# Shaping a minibinder against a pentatricopeptide repeat protein

A phenylalanine on a helix near the target's N-terminus formed the centre of this site, with five binder side chains gathered around its ring. The target was a pentatricopeptide repeat-containing protein from Dipteronia, possibly a single domain of it, and the binder was an 81-residue helical miniprotein.

Target: MHLFTVIQSTEIFRRHYQMVEQGIHPDKMTYNSLILGHLREGKLSKVEDLVSDMKINGLNPKADTYNILVKGFCELNNFGEAYIWYREMFENGFLPSHSICNELATGLKREGRLKEAQIISSEMSIKGMDVM

Starting binder: MSEEDRLAELYVRVLQDPEAARAIEEFFRETGSSEDTLAHMFVMYFAKGVKPDPRTKRNRFFLKVLKLAREVERRARAAAQ

Backbone model:
């Protein structure tokens, strides 16, 4: 860790304090755009950081953000990570489109993750679970 | 002294505390976070009472920093008496 000067660190802190006091922070569309950009560049740790920043700023992810995450990890063939975001999406009362769910289930089957694929297929067939 | 001034001083004290500094270095290294992120999360907790959700890796490392930051705050208050 590099030592921070007292002046530099105080300036950084005061800037963030004033931003919070004035209610200035990135909006949800800005976060969604940044998340999508980092997914396409394969910078997965940055995606996790952006979602966490979004929540810290009181911008709870909804269907649009979760769809970007699930679809993006499917496009990267990272179906394990896509399933993690699918579970969070579902637990928060959202469900991806049928096309995204089918893509994820197919990818999980291809990797031998049959139980997870069956869970998605079962949840897709439950019409009353679409609360978006 | 304003709340902003008090928290700015606490933030600097935390950065200078040896144990807290090591936890902060770990936070930067393990999560790829910047000092801007650290400062923002510090403000949200200490000024607005927003508690980190422990379900993410970044927040779990930040919670370690927070534990030490609260100890630094407690020692500073005791010394002022």
């Amino acid at each position: 860790m590099h030592l921070f000067t007292v002046i530099q660190s105080t300036e950084i802190f005061r800037r963030h304090y004033q931003m919070v006091e004035q209610g200035i922070h990135p909006d949800k569309m800005t976060y969604n755009s940044l998340i999508l950009g980092h997914l396409r560049e394969g910078k997965l740790s940055k995606v996790e950081d952006l979602v966490s920043d979004m929540k810290i700023n009181g911008l709870n992810p909804k269907a649009d953000t979760y769809n970007i995450l699930v679809k993006g990890f499917c496009e990267l063939n990272n179906f394990g990570e896509a399933y993690i975001w699918y579970r969070e999406m579902f637990e928060n009362g959202f469900l991806p489109s049928h096309s995204i769910c089918n893509e994820l289930a197919t990818g999980l089957k291809r990797e031998g993750r049959l139980k997870e694929a069956q869970i998605i297929s079962s949840e897709m067939s439950i019409k009353g679970m679409d609360v978006m | 002294m304003s709340e902003e001034d008090r928290l700015a001083e606490l933030y600097v004290r935390v950065l200078q505390d040896p144990e807290a500094a090591r936890a902060i270095e770990e936070f930067f290294r393990e999560t790829g976070s910047s000092e801007d992120t650290l400062a923002h999360m510090f403000v949200m907790y200490f000024a607005k009472g927003v508690k980190p959700d422990p379900r993410t890796k970044r927040n779990r490392f930040f919670l370690k920093v927070l534990k030490l930051a609260r100890e630094v705050e407690r020692r500073a208050r005791a010394a002022a008496q």

All structures and binding outcomes here were computed, and none was measured. A script chose the replacements, always in the binder, and each mutant was compared with the parent sequence, the best design up to that point.

## Leu7Pro + Ala8Val + Glu35Asp

Leu7 and Ala8, in helix 1, lay against that central ring, the target's Phe13. Glu35, in helix 3, hydrogen-bonded to target Ser9 and touched Phe4 and Ile12. The modelled interaction got much weaker, and the mutant could not be placed reliably. Proline may have distorted the helix, although the shortened acid could also have contributed.

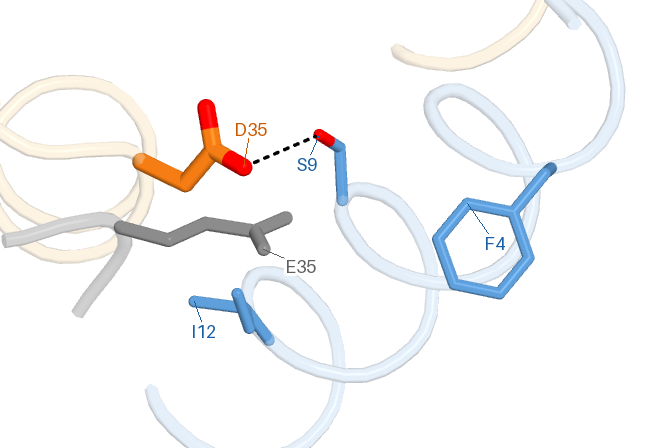
Glu35Asp with target Phe4, Ser9 and Ile12, showing the old side chain in gray, the new one in orange and target residues in blue. These views use one predicted model apiece and draw its polar contacts as dashes; only those that persist from model to model count as bonds in the text.

## Glu35Leu + Met44Tyr + Arg58Lys

Besides Glu35, this mutant altered Met44, which rested on target Val20 and Ile56, and Arg58, which bonded to target Ser52 and Asp53. It was predicted to weaken binding and gave no dependable pose. Leucine cannot hydrogen-bond through its side chain and lysine offers fewer donors than arginine, so lost polar contacts were one plausible cause.

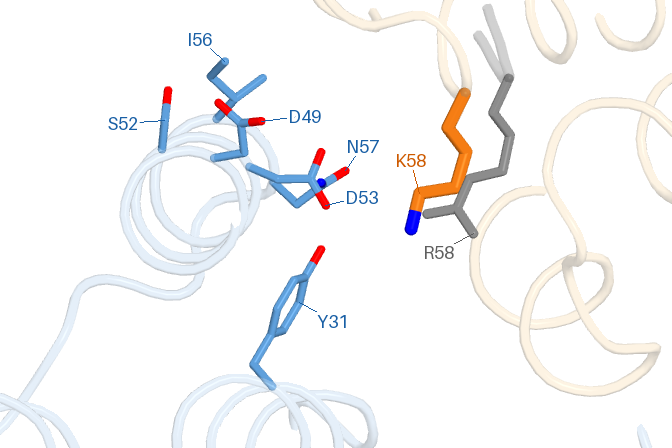
Arg58Lys with target Asp49, Ser52 and Asp53.

## Ala8Glu + Ala39Thr + Thr56Ser

Ala8 sat against target Phe13 and Ala39 against Ile12 and His16, while the binder's loop residue Thr56 grazed target Ser52. The replacements were predicted to destabilize the complex severely, leaving its geometry uncertain. The alanines probably occupied spaces too tight for larger, polar groups.

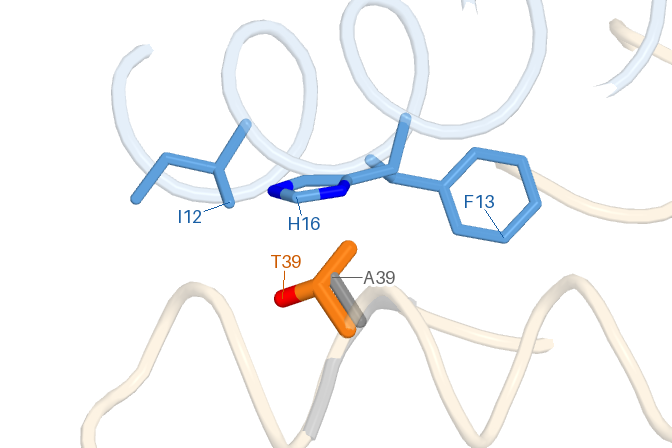
Ala39Thr laid onto the parent's pose, with target Ile12, Phe13 and His16.

## Glu4Asp + Val50Ile

Glu4 formed a salt bridge with target Arg14, hydrogen-bonded to Gln18 and leaned on Tyr17; Val50 only brushed target Ile56. The modelled interaction got weaker, with no trustworthy arrangement. Aspartate keeps the charge but may have lacked the reach to serve all three partners.

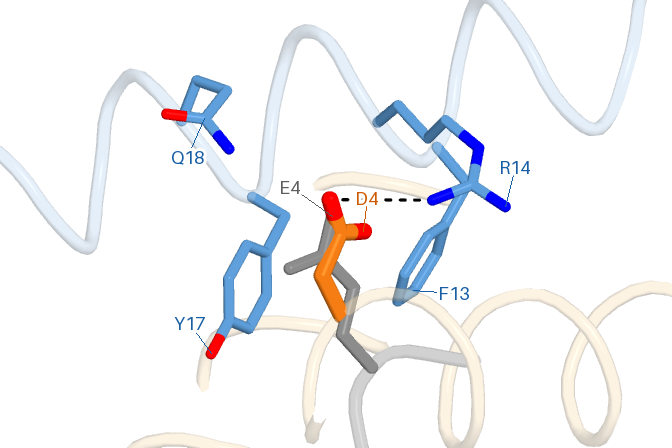
Glu4Asp with target Arg14, Tyr17 and Gln18.

## Ile24Val + Thr31Gly + Gly32Asn

None of these residues, in helix 2 and the following loop, touched the target consistently. Predicted binding was essentially unchanged, and the parent sequence was kept. The new residues also stayed clear of the interface, which probably explained the tolerance, though binder His40 lost its hydrogen bond to target His16.

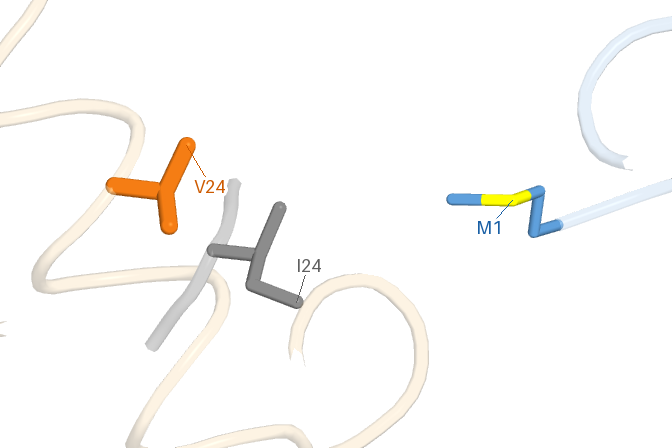
Ile24Val with target Met1.

## Glu3Lys + Phe28Met + Asp53Glu

Glu3 hydrogen-bonded to target Tyr17, Phe28 lay against target Phe4, and the binder's Asp53 sat in a loop without a steady partner. This mutant was predicted to strengthen binding greatly and became the parent sequence.

Glu53 now formed a salt bridge with target Lys55, and binder Thr56 settled against target Glu48. Lys3 only grazed Tyr17, and Met28 made no lasting contact. Glutamate's extra methylene, bringing the charge within reach of the lysine, was the likeliest explanation, but it was not tested alone.

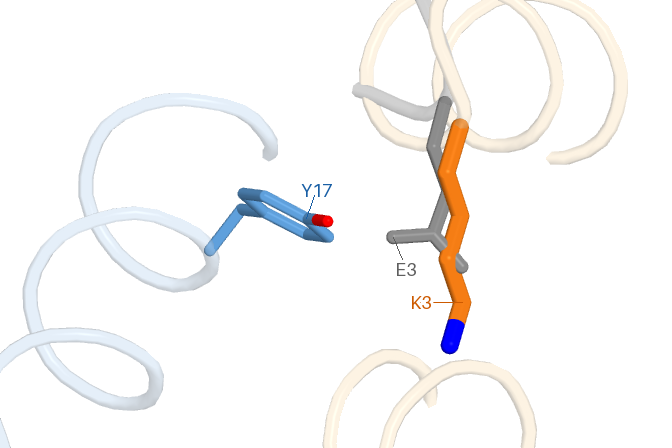
Glu3Lys with target Tyr17.

## Val12Tyr + Met44Phe

Val12 touched target Val6, and Met44 lay across target Val20 and Ile56. With aromatics at both positions, the modelled interaction got far weaker and no pose was convincing. Both rings tried at 44 had now accompanied losses, suggesting that this patch suited a slender, flexible chain.

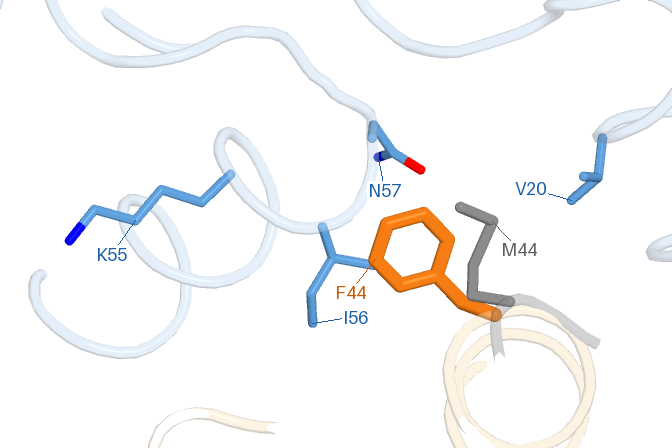
Met44Phe laid onto the parent's pose, with target Val20 and Ile56.

## Glu4Asn + His40Thr

Glu4 held target Arg14 and Gln18, while His40 hydrogen-bonded to target His16 and Asn57. The pair was predicted to weaken binding sharply, and the binder's placement became unreliable. Asparagine gives up both charge and length, and threonine was probably too short to span the histidine's partners.

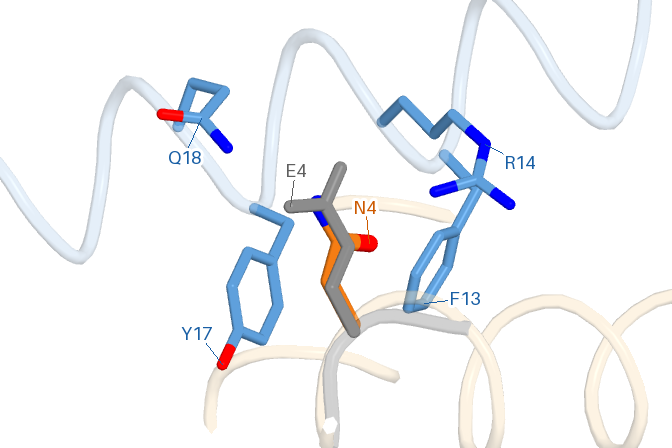
Glu4Asn laid onto the parent's pose, with target Arg14, Tyr17 and Gln18.

## Leu7Ile + Phe42Arg

Leu7 and Phe42 met target Phe13 from helices 1 and 3. Replacing them was predicted to destabilize the complex greatly, and no clear binding mode emerged. A charge in this hydrophobic cluster was a likely burden, and isoleucine's earlier branch may also have fitted poorly.

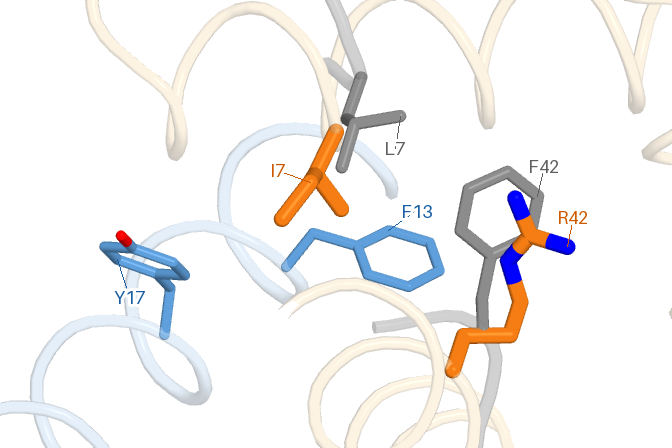
Leu7Ile + Phe42Arg with target Phe13 and Tyr17.

## Lys3Val + Ala47Trp

Lys3 skimmed target Tyr17, and Ala47 rested on the same ring. The modelled interaction held about level, so the parent sequence stayed. Val3 remained marginal, while Trp47 spread over target Tyr17, Val20 and Glu21. Binder Lys48 lost its salt bridge to Glu21, perhaps cancelling the benefit of the added packing.

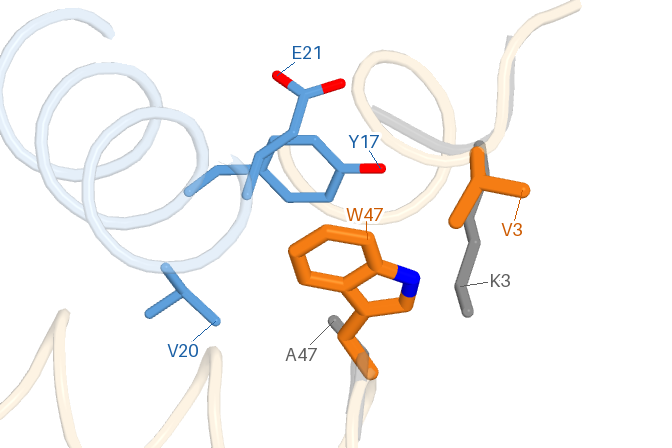
Ala47Trp + Lys3Val with target Tyr17, Val20 and Glu21.

## Asp36Tyr + Lys48Asn

Asp36 paired with target Arg15 and hydrogen-bonded to His16; Lys48 crossed target Val20 to pair with Glu21. The mutant was predicted to weaken binding substantially and could not be positioned with confidence. Removing a charged partner from each end of helix 3 probably contributed.

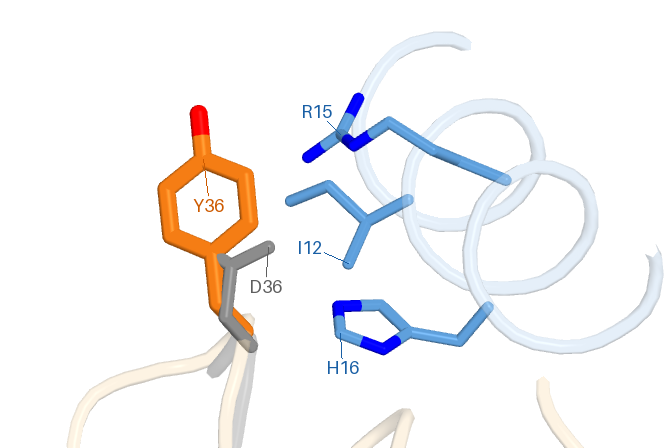
Asp36Tyr laid onto the parent's pose, with target Ile12, Arg15 and His16.

## Leu7Ile + Leu15Ile + Thr56Leu

Leu7 touched target Phe13, Leu15 target Met1, and Thr56 target Glu48. The modelled interaction got much weaker, and the pose was indeterminate. Leu7Ile had now appeared in two heavy losses, which cast suspicion on it without isolating it.

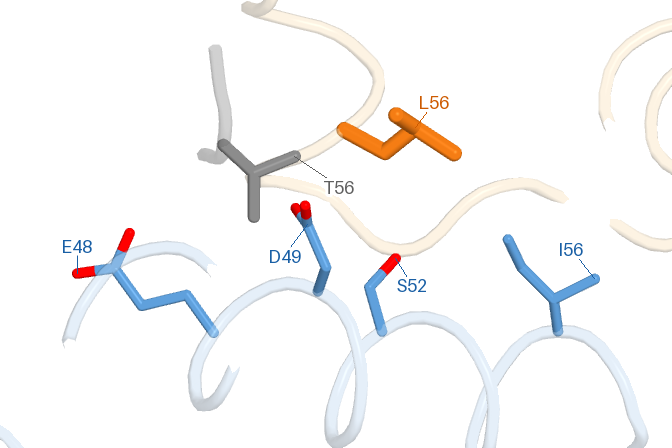
Thr56Leu laid onto the parent's pose, with target Glu48, Asp49 and Ser52.

## Leu15Val + Thr56Arg

The contacts at stake were again Leu15 with target Met1 and Thr56 with target Glu48. These replacements were predicted to destabilize the complex markedly. Val15 shifted to target Phe4, Arg56 paired with target Glu88, and helix 1 gained contacts. However, the bonds from binder His40, Lys48 and Glu53 to target Asn57, Glu21 and Lys55 disappeared, so the new salt bridge seemed to come with a costly rearrangement.

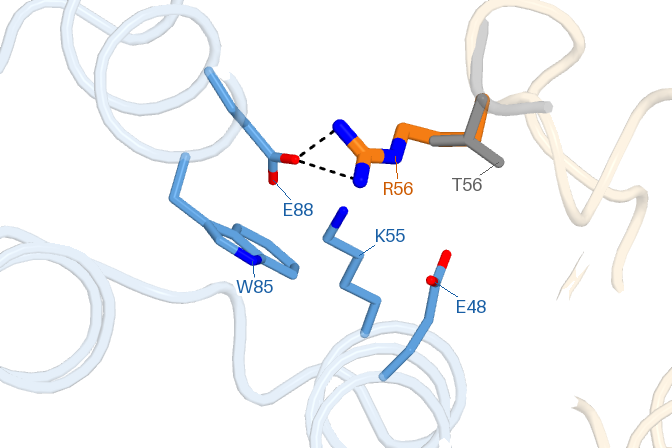
Thr56Arg, with the old binder laid onto the new pose, beside target Glu48, Lys55, Trp85 and Glu88.

## Leu15Val + Glu35Gln + Arg55Thr

Leu15 lay on target Met1 and Glu35 bonded to target Ser9. Binder Arg55 paired with target Glu88, despite sitting near the positive Lys55. Predicted binding weakened greatly. Val15 again moved to Phe4, Gln35 traded Ser9 for the backbone of target Leu3, and Thr55 found no partner. Binder Glu53 also lost its salt bridge, suggesting that the loop had come loose.

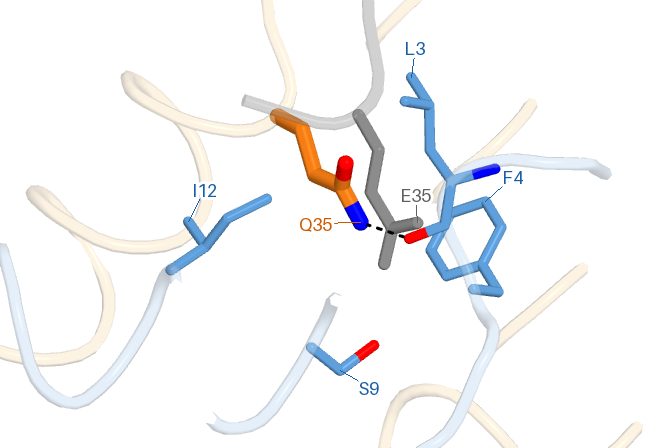
Glu35Gln with target Leu3, Phe4, Ser9 and Ile12.

## Met28Phe + Thr56Asn

Met28, returned here to the starting phenylalanine, had no steady contact, and Thr56 rested against target Glu48. The modelled interaction got stronger, and this mutant became the parent sequence.

Asn56 hydrogen-bonded to the backbone of target Glu48 and to Asp49, and touched Ser52, although binder Arg58 gave up a salt bridge to Asp49. Phe28 stayed off the target, so the amide probably mattered more. It may have offered a mix of length and hydrogen bonding that serine, leucine and arginine lacked.

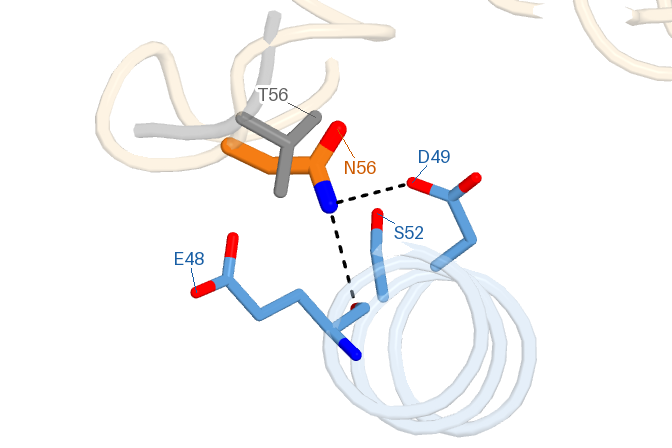
Thr56Asn with target Glu48, Asp49 and Ser52.

## Asp5Gly + Leu7Phe + Val43Glu

Asp5 paired with target Arg14, Leu7 touched Phe13, and Val43 nestled among target Phe13, His16, Tyr17 and Val20. The combination was predicted to destabilize the complex severely, with no credible pose. Burying a carboxylate in the valine's pocket was probably expensive, and glycine both removed a charge and may have loosened helix 1.

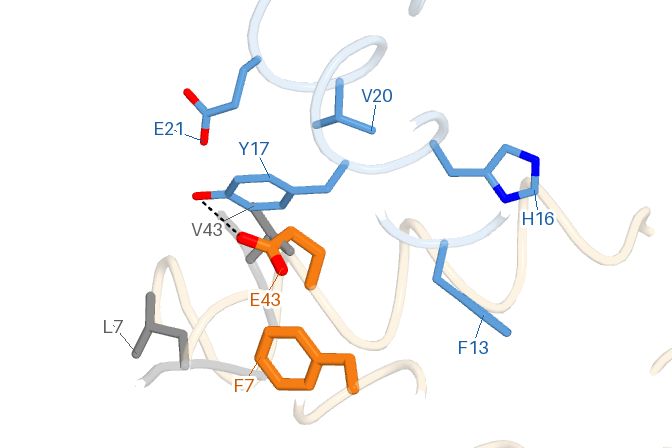
Val43Glu + Leu7Phe with target Phe13, His16, Tyr17 and Val20.

## Val43Ile + Ala47Leu + Val50Phe

Val43 filled that pocket, Ala47 touched target Tyr17, and Val50 lay on target Ile56. The modelled interaction got weaker. Ile43 and Leu47 kept the same partners, but Phe50 scarcely reached Ile56, and binder Ala39 lost contact with target Ile12 and His16. Since a tryptophan had been tolerated at 47, extra bulk at 43 was the likelier wedge lifting helix 3.

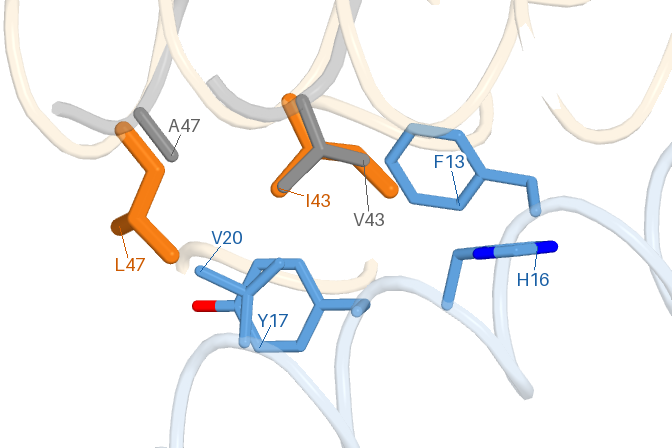
Val43Ile + Ala47Leu with target Phe13, His16, Tyr17 and Val20.

## His40Arg + Val50Glu + Arg55Asn

His40 linked target His16 and Asn57, Val50 touched target Ile56, and Arg55 lay on target Trp85 while pairing with Glu88. The mutant was predicted to weaken binding drastically. Arg40 kept the Asn57 bond but not the one to His16, Glu50 disengaged, and Asn55 merely brushed target Asn92. Binder Pro52, Glu53 and Asn56 lost contacts too, suggesting that the loop's interactions depended on one another.

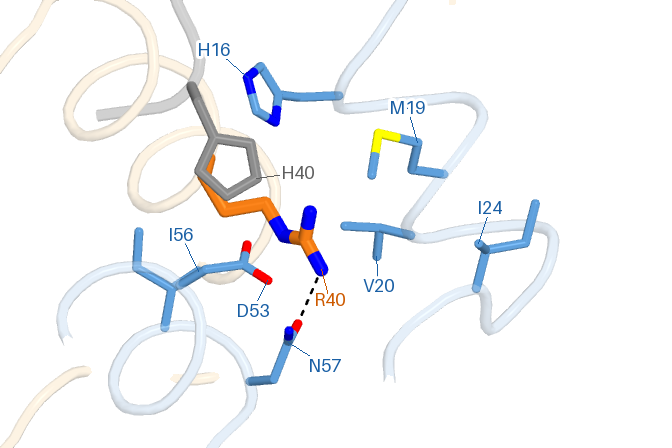
His40Arg with target His16, Val20, Ile56 and Asn57.

## Tyr11Thr + Asp36Tyr

Tyr11 covered target Ser9 and Phe13, and Asp36 engaged target Arg15 and His16. The modelled interaction got far weaker, and no pose could be trusted. Threonine probably left Phe13 partly uncovered, while Asp36Tyr again removed a salt bridge.

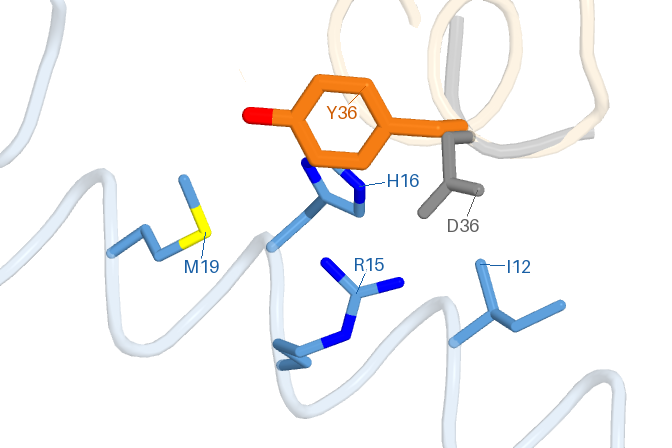
Asp36Tyr laid onto the parent's pose, with target Ile12, Arg15 and His16.

## The best design

The Met28Phe + Thr56Asn mutant stood as the best overall: MSKEDRLAELYVRVLQDPEAARAIEEFFRETGSSEDTLAHMFVMYFAKGVKPEPRNKRNRFFLKVLKLAREVERRARAAAQ

It differed from the start by Glu3Lys + Asp53Glu + Thr56Asn and was predicted to bind much more strongly, with a confidently modelled interface.

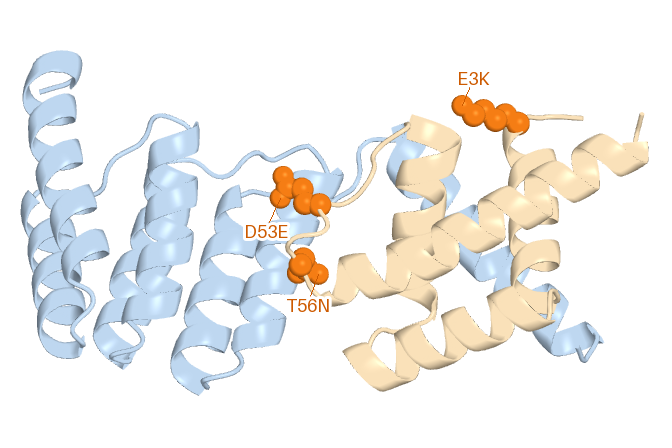
The final complex, with the target in pale blue, the binder in pale orange and side chains that differ from the start as orange spheres.

## What the predictions favored

Because replacements always came in groups, these preferences remain inferences. The predictions favored a snug hydrophobic collar around target Phe13, built from binder Leu7, Ala8, Tyr11, Phe42 and Val43, with a small Ala39 beside it and a flexible Met44 over target Val20 and Ile56.

Around this core they favored polar side chains of matched length and charge: binder Glu4 and Asp5 for target Arg14, Glu35 for Ser9, Asp36 for Arg15, His40 for His16 and Asn57, and Lys48 for Glu21. In the binder's loop, they favored Glu53 for target Lys55, Arg55 for Trp85 and Glu88, and Asn56 for Glu48 and Asp49.

Binder positions 3, 24, 31, 32 and 47 appeared tolerant. The changes to avoid were proline in helix 1, charge or extra bulk in the core, shortening Glu4, Glu35 or Leu15, and new contacts won at the expense of the loop's existing bonds.